Engineer: A phenylalanine on one of the target's helices lies among the nanobody's loops, touched by both CDR1 and CDR3. The target is a SnoaL-like domain-containing protein from Actinomycetes.

Target sequence: MSQQNIELVRGGYQSFANGDTESLMALFDEDIEWVQPGESAVSGTYRGKAELGEFLVALAAKEPTISPRRFLADGETVIVLSEATIGGETGHSAEVYTIRNGKTMRVQVYGDTAMMERQYGRKPVAATG

Starting nanobody: EVQLVESGGGLVQPGGSLRLSCAASGRLRNIFAMGWYRQAPGKGRELVAGILAGIGFAGYADSVKGRFTISRDNAKNTLYLQMNSLRPEDTAVYYCAFYKPREDGDEYRFYAYWGQGTLVTVSS

A model of the two together, with the target as the first chain:
Amino acid sequence: MSQQNIELVRGGYQSFANGDTESLMALFDEDIEWVQPGESAVSGTYRGKAELGEFLVALAAKEPTISPRRFLADGETVIVLSEATIGGETGHSAEVYTIRNGKTMRVQVYGDTAMMERQYGRKPVAATG
Amino acid sequence: EVQLVESGGGLVQPGGSLRLSCAASGRLRNIFAMGWYRQAPGKGRELVAGILAGIGFAGYADSVKGRFTISRDNAKNTLYLQMNSLRPEDTAVYYCAFYKPREDGDEYRFYAYWGQGTLVTVSS
Repeated sequence: MSQQNIELVRGGYQSFANGDTESLMALFDEDIEWVQPGESAVSGTYRGKAELGEFLVALAAKEPTISPRRFLADGETVIVLSEATIGGETGHSAEVYTIRNGKTMRVQVYGDTAMMERQYGRKPVAATG
Repeated sequence: EVQLVESGGGLVQPGGSLRLSCAASGRLRNIFAMGWYRQAPGKGRELVAGILAGIGFAGYADSVKGRFTISRDNAKNTLYLQMNSLRPEDTAVYYCAFYKPREDGDEYRFYAYWGQGTLVTVSS
């Protein structure tokens, strides 16, 4: 039910606000895939809870303010329309959740990749081996 | 007022080991995540290792995977970084950070507490 999926996503924000990492991570499937677009230092595809945790720690380093403004649902999909303020700069994003059997299977972010690059820096150029 | 104090830095030979500690001097509640960062001369500060509070999921920069281990002593509210097989490129000032979330109306914000840093020098 679409409203149940919205409440699951809202519950994640509540768990985050309480510092309840166990409850937060329990909302994700063991094979969660989080896709952060762009070429910033925090951009990439994070697979599984350990990599998701690494991403969340990296994201926190710039002390973002996250403002979820609207929750929309259709079937297995929840879309959160959000604003994020980082370093005094505000960007907009849509986080697209895929939810099955009460677990988040995937999050695809559509966001302000230019802002993320400015605030987190660009990915370093890999050395050729 | 909460202060984070790093210790355990120093001069070490390549291939050696060091263990860094980060202790909070006050009460911290509702900590979401903790991490170790480093800054080499002329470079930006980079995440080395991070851990989610309470559940122990840890992540590492590719450059340190297999050599460094982040851990926490829940009873002492202390964060550790075990650094093995040290290389000259690991030379940097190492900082710990604790991240506390806060809900403020309809907004969610991370607050970071940073230590002063501890120098690690890896040299022959």

How do they meet?

Analyst: That phenylalanine is F16. CDR3 also runs along the target strand from P64 to R69, while CDR2 covers helices around target T21, M25 and V57. Numbering is sequential along each chain, with no antibody scheme. All structures and binding effects here are computed, not measured.

Engineer: The first candidate mutates the nanobody with G50M, F57W and Y108G. G50 grazes target V57, and F57 rests on target M25, K49 and A50. Y108 contacts target Y13, F16, A17 and P68 and pairs backbones with I66. What happens?

Analyst: It is predicted to bind far worse, with no reliable pose, so the starting design stays. Losing the tyrosine ring plausibly empties a contact patch, but either enlarged CDR2 residue could also interfere.

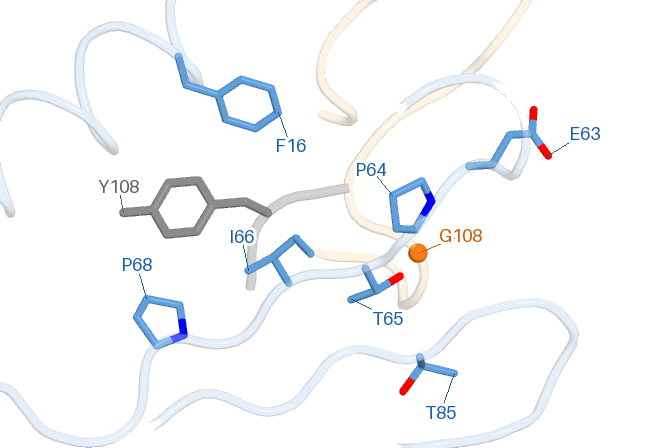
Y108G near target F16, I66 and P68, with the old side chain gray, the new residue orange and target residues blue. The close-ups each come from a single predicted structure, whose polar contacts are dashed; the text counts only contacts that most of the models share.

Engineer: What about P101V alone? The CDR3 proline lies against target F16 and A17.

Analyst: Predicted binding is improved, making this the best design so far. Valine keeps both partners while its neighbours shift: binder F32 trades target L24 for A60, binder F110 gains target I66, and binder Y108 loses target F16. Replacing proline may let the loop settle better while keeping the contact nonpolar.

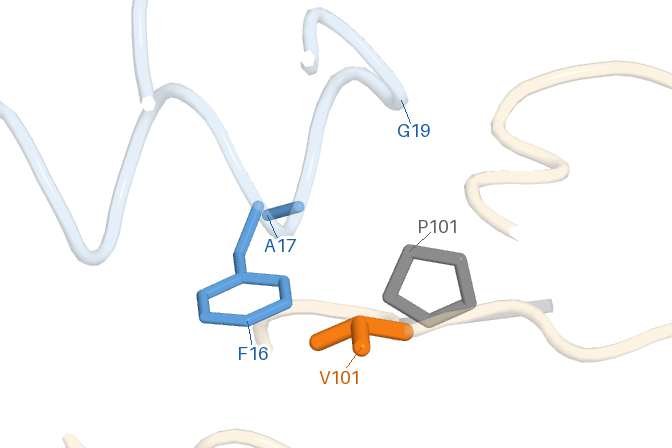
P101V beside target F16, A17 and G19.

Engineer: On that design, consider L52W, D106W and Y108E. L52 touches target T21, M25 and G53, D106 skims the strand, and Y108 sits against target Y13, A17 and P68.

Analyst: This candidate is predicted to bind far more weakly. No dependable pose emerges, so I can only suggest that glutamate suits the tyrosine's largely nonpolar patch poorly, or that a tryptophan is too bulky.

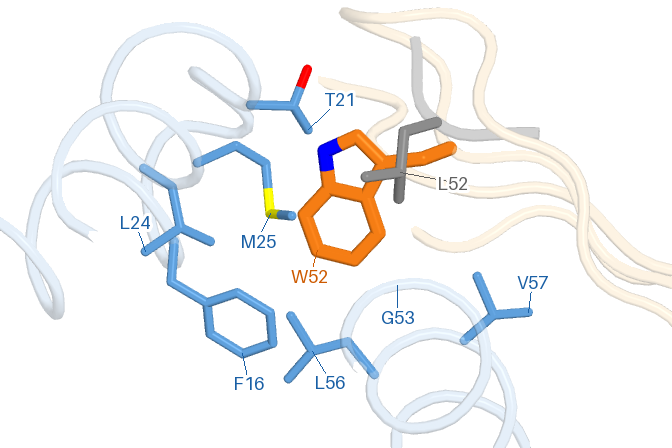
L52W among target T21, M25, G53 and V57.

Engineer: How about F32H, Y108L and A112L? F32 in CDR1 contacts target F16 and A60, Y108 occupies the same patch, and A112 touches target E63 and hydrogen-bonds to it through the backbone.

Analyst: Predicted binding is greatly reduced. H32 bonds to the backbone of target F16 and G19, and L112 adds target A61. L108 keeps target A17 and the I66 pairing but loses Y13 and P68, while binder N30, Y99 and V101 also shed contacts. Backbone pairing may be insufficient without the ring, though that mutation isn't isolated.

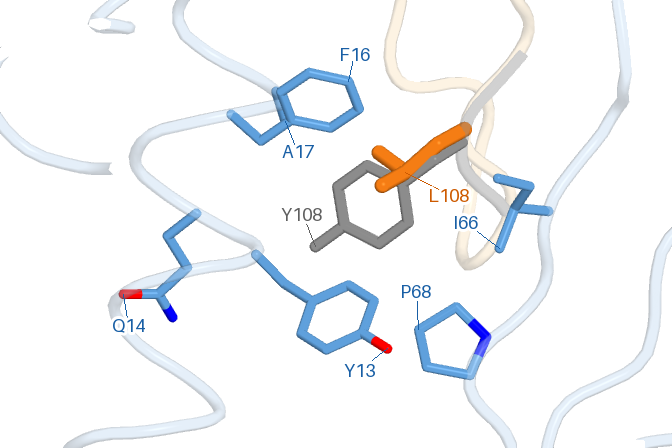
Y108L with target Y13, A17, I66 and P68.

Engineer: Take L52R, Y99F and Y108R. L52 lies on target T21, M25 and G53, Y99 on target A60 and A61, and Y108 on target Y13, A17 and P68.

Analyst: It is predicted to bind much worse and cannot be placed with confidence. Burying arginine's charge against either mostly nonpolar surface is probably costly, but the mutations' effects can't be separated.

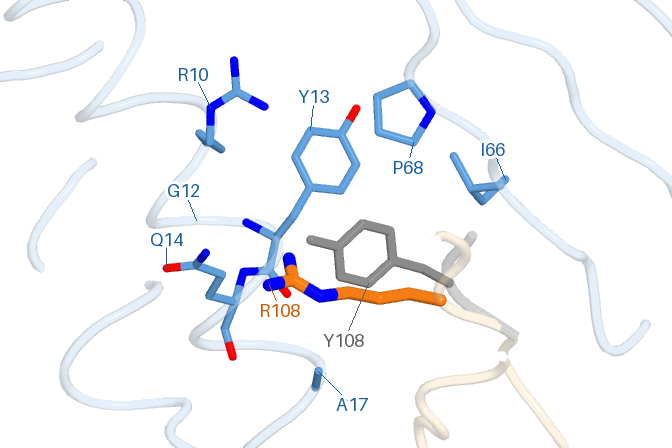
Y108R near target Y13, Q14, A17 and P68.

Engineer: And A112V by itself, where the alanine meets target E63?

Analyst: Predicted binding is essentially unchanged. Valine keeps the backbone bond and reaches target A61, and binder Y99 picks up target V57. A bond made by the main chain probably leaves some freedom in the side chain. Only P101V is carried forward so far.

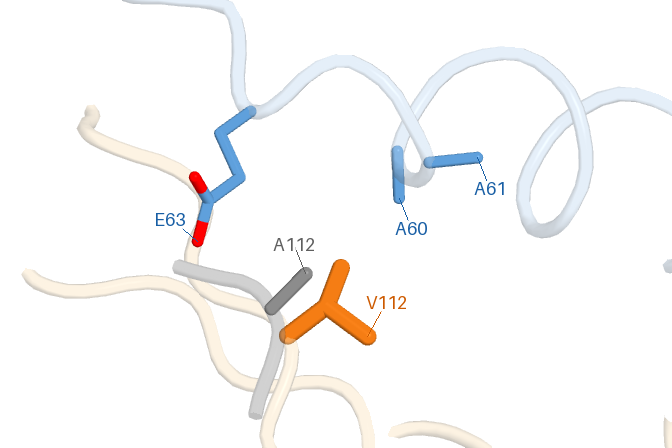
A112V beside target A60, A61 and E63.

Engineer: What do L52F, E103L and R109N do? L52 contacts target T21, M25 and G53, E103 brushes target A17, and R109 leans on target T65.

Analyst: They leave predicted binding about the same. F52 adds target L56, N109 hydrogen-bonds to target T65, and L103 stays marginal. Binder L47, I55 and F57 lose some packing, which may offset the gains.

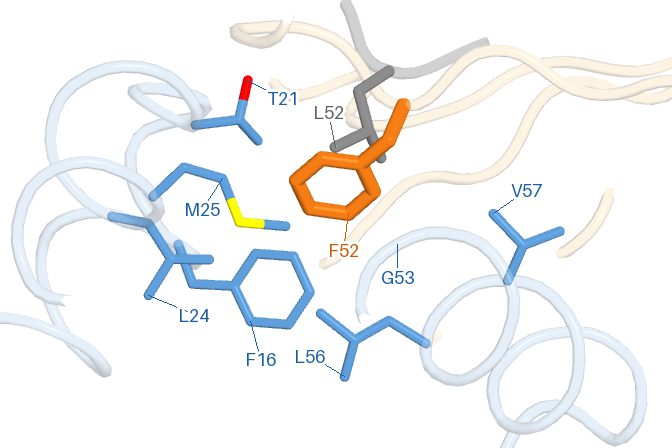
L52F among target T21, M25, G53 and L56.

Engineer: Suppose L52F comes with I55L and Y99L instead. L52 starts as before, I55 covers target T21, E22 and M25, and Y99 covers target A60 and A61.

Analyst: This candidate is predicted to bind about as well as the best design so far. F52 adds target L56 and V57, L55 keeps the same partners, and L99 contacts target V57 and A60. These positions seem to accept hydrophobic side chains of different shapes.

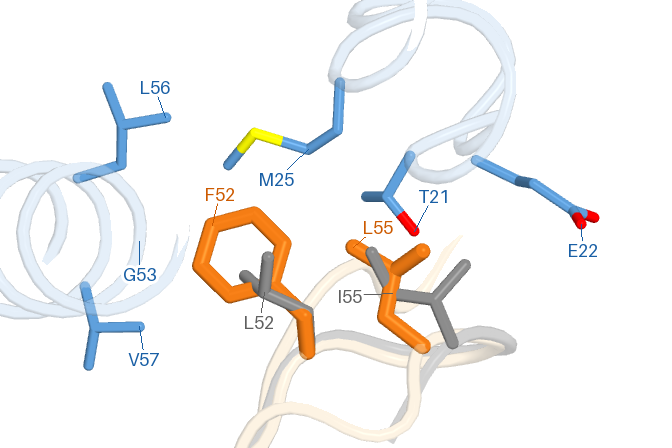
L52F and I55L against target T21, E22, M25 and L56.

Engineer: Next are F32I, D106E and F110Y. F32 touches target F16 and A60, and D106 grazes the strand. F110 nestles among target F16, A60, E63, P64 and I66, pairing backbones with P64.

Analyst: There is little change in predicted binding. I32 holds target F16 and trades A60 for T21, E106 remains peripheral, and Y110 reproduces the phenylalanine's contacts. Nonpolar cover over target F16 survives, which may explain the tolerance.

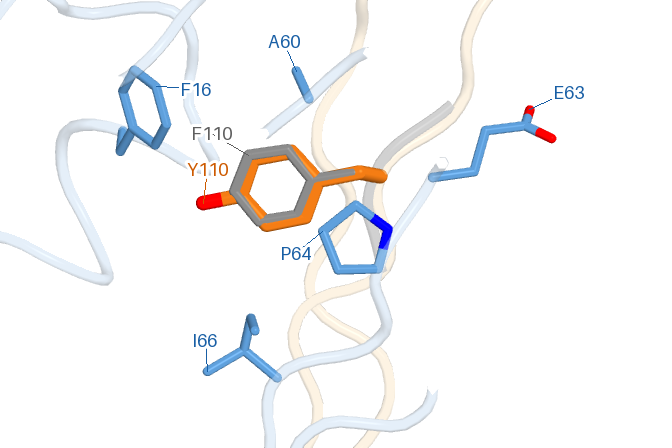
F110Y amid target F16, A60, E63, P64 and I66.

Engineer: What if F110Y is combined with F32Q and V101K? All the residues being replaced touch target F16.

Analyst: Predicted binding is sharply reduced, and no trustworthy pose is found. Since F110Y is tolerated in the previous candidate, suspicion falls on the polar glutamine, the charged lysine or both, beside the target's aromatic ring.

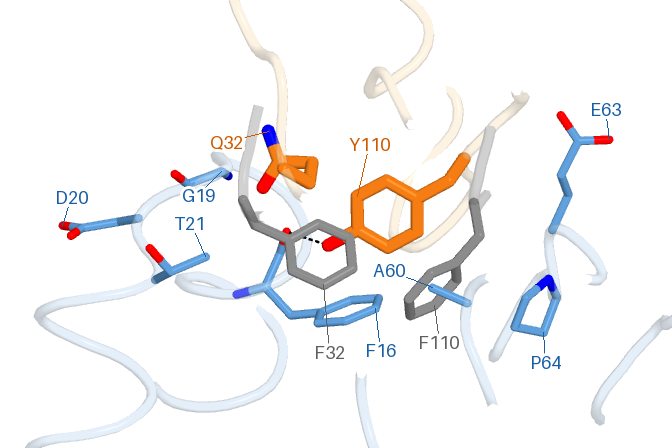
F110Y and F32Q around target F16, T21, A60 and P64.

Engineer: How does F57V fare alone? In the best design so far, this CDR2 ring rests on target M25 and K49.

Analyst: It is predicted to bind about equally well, and isn't kept. The valine touches target A50 instead, and a backbone bond to target T21 passes from binder A53 to G54. The ring appears dispensable here.

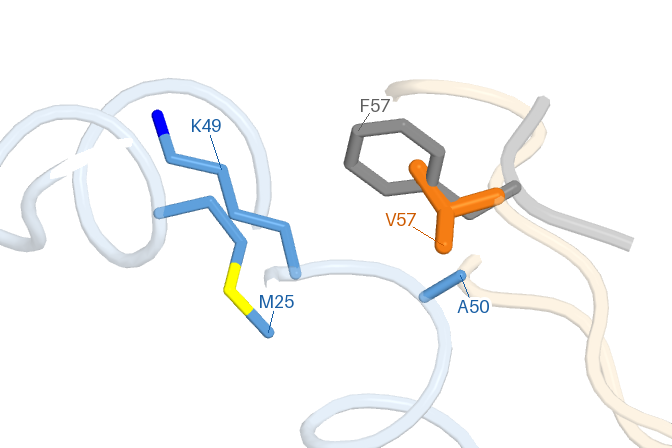
F57V near target M25, K49 and A50.

Engineer: And F110R alone, replacing the ring between target F16, A60 and the strand?

Analyst: That candidate is predicted to bind far more weakly, without a credible pose. Here a single mutation is responsible. The likely reason is that this mostly hydrophobic hollow can't accommodate a long charged side chain, even with target E63 nearby.

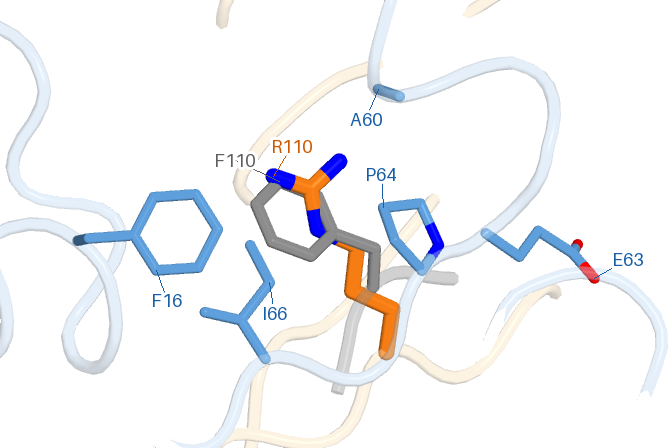
F110R with target F16, A60, E63 and P64.

Engineer: Consider F57Y, A58T and F110V. F57 contacts target M25 and K49, binder A58 has no lasting contact, and F110 fills that hollow.

Analyst: It is predicted to bind more tightly and becomes the best design so far. Y57 adds target A50, which T58 just brushes. V110 loses target I66 but retains its other partners and the backbone pairing, so the hollow apparently needs no aromatic ring. Binder E103 and Y108 gain hydrogen bonds to target Q14, as does framework Y37 to the backbone of target V57. No single mutation can take the credit.

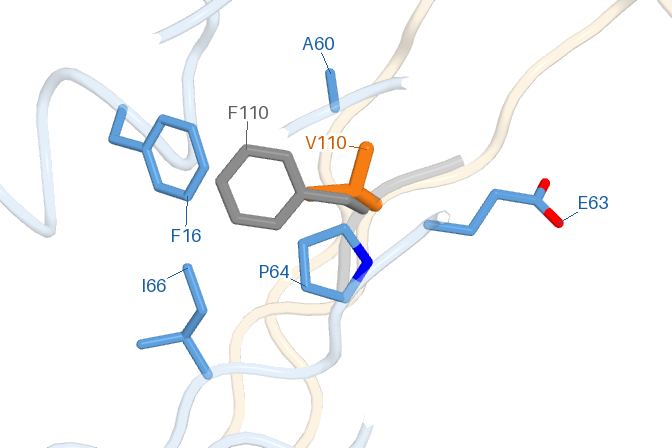
F110V amid target F16, A60, P64 and I66.

Engineer: Building on that, what of R29D, A53S and Y111S? R29 has no steady partner, A53 makes a backbone bond to target T21, and Y111 skims target E63.

Analyst: Predicted binding is roughly unchanged. Each replacement behaves like its predecessor, though binder Y108 loses its bond to target Q14. These side chains probably contribute little to the interface.

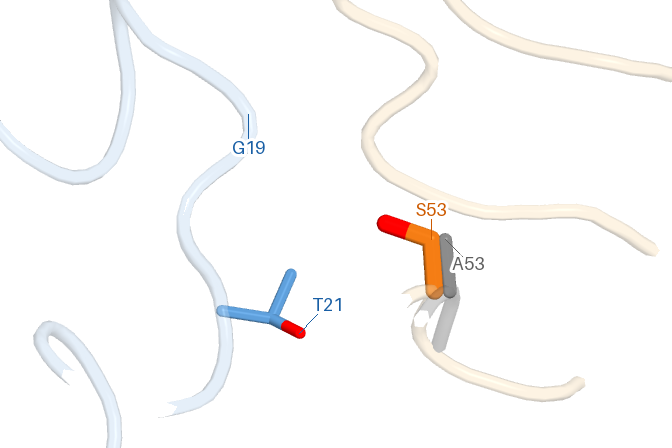
A53S beside target G19 and T21.

Engineer: What about N30S, L52I and R109H? N30 touches target N18, L52 touches target T21, M25 and G53, and R109 touches target T65.

Analyst: It is predicted to bind about the same, so none is adopted. S30 makes only glancing contact, I52 loses target M25, and H109 adds a hydrogen bond to target T65. Small losses and gains may cancel.

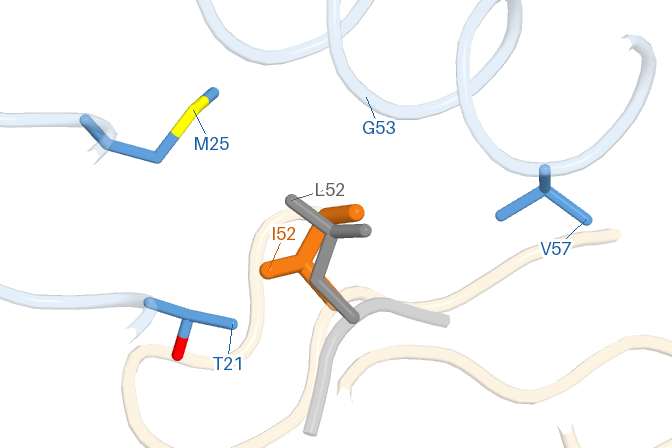
L52I among target T21, M25, G53 and V57.

Engineer: Now take G54Q, Y99L and E107T. G54 grazes target T21, Y99 lies on target A60 and A61, and E107 rests on target T65.

Analyst: Predicted binding is greatly improved, and these mutations are kept. Q54 lies against target D20 and E22 and hydrogen-bonds to the backbone of T21 and E22. T107 bonds to target S67, L99 keeps target A60, and framework Y37 and L47 make new contacts with target A61. Y99L appears earlier in a neutral candidate, so the new polar contacts are a plausible explanation, though none is isolated.

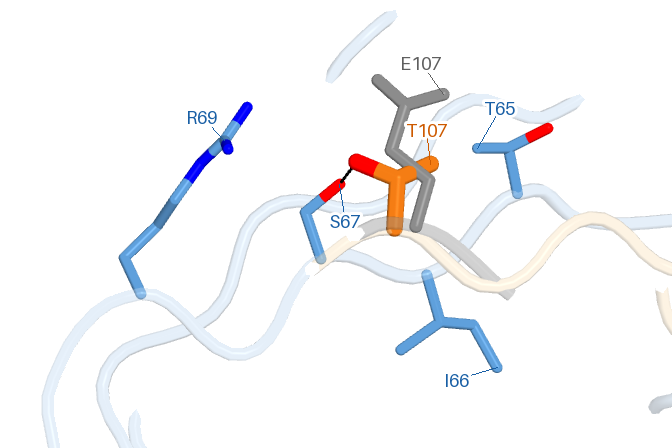
E107T along target T65, I66, S67 and R69.

Engineer: Which design is best overall?

Analyst: That one, carrying G54Q, F57Y, A58T, Y99L, P101V, E107T and F110V. It is predicted to bind far better than the start, with a confidently modelled interface.

Final sequence: EVQLVESGGGLVQPGGSLRLSCAASGRLRNIFAMGWYRQAPGKGRELVAGILAQIGYTGYADSVKGRFTISRDNAKNTLYLQMNSLRPEDTAVYYCAFLKVREDGDTYRVYAYWGQGTLVTVSS

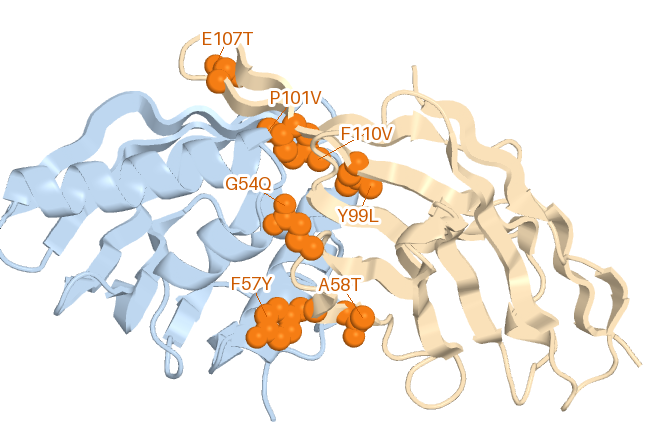
The whole final complex, with the target pale blue, the binder pale orange and side chains that differ from the start as orange spheres.

Engineer: So what does this target want from a binder?

Analyst: The predictions favor nonpolar side chains at binder positions 32, 101 and 110 around target F16, with valine preferred to proline at 101. They favor keeping Y108 against target Y13 and P68, and CDR3's backbone paired with target P64 and I66. Hydrophobic residues at binder 52, 55 and 99 suit the helices, with latitude in shape. Around that core, the best design has hydrogen bonds from Q54 and T107, and salt bridges from D106 to target R69 and framework K65 to target E54.

They argue against arginine at 110 and, less certainly, against polar or charged residues at 32 and 101. Every candidate replacing Y108 is predicted to bind far worse, although always alongside other mutations, so tyrosine remains the favored choice there.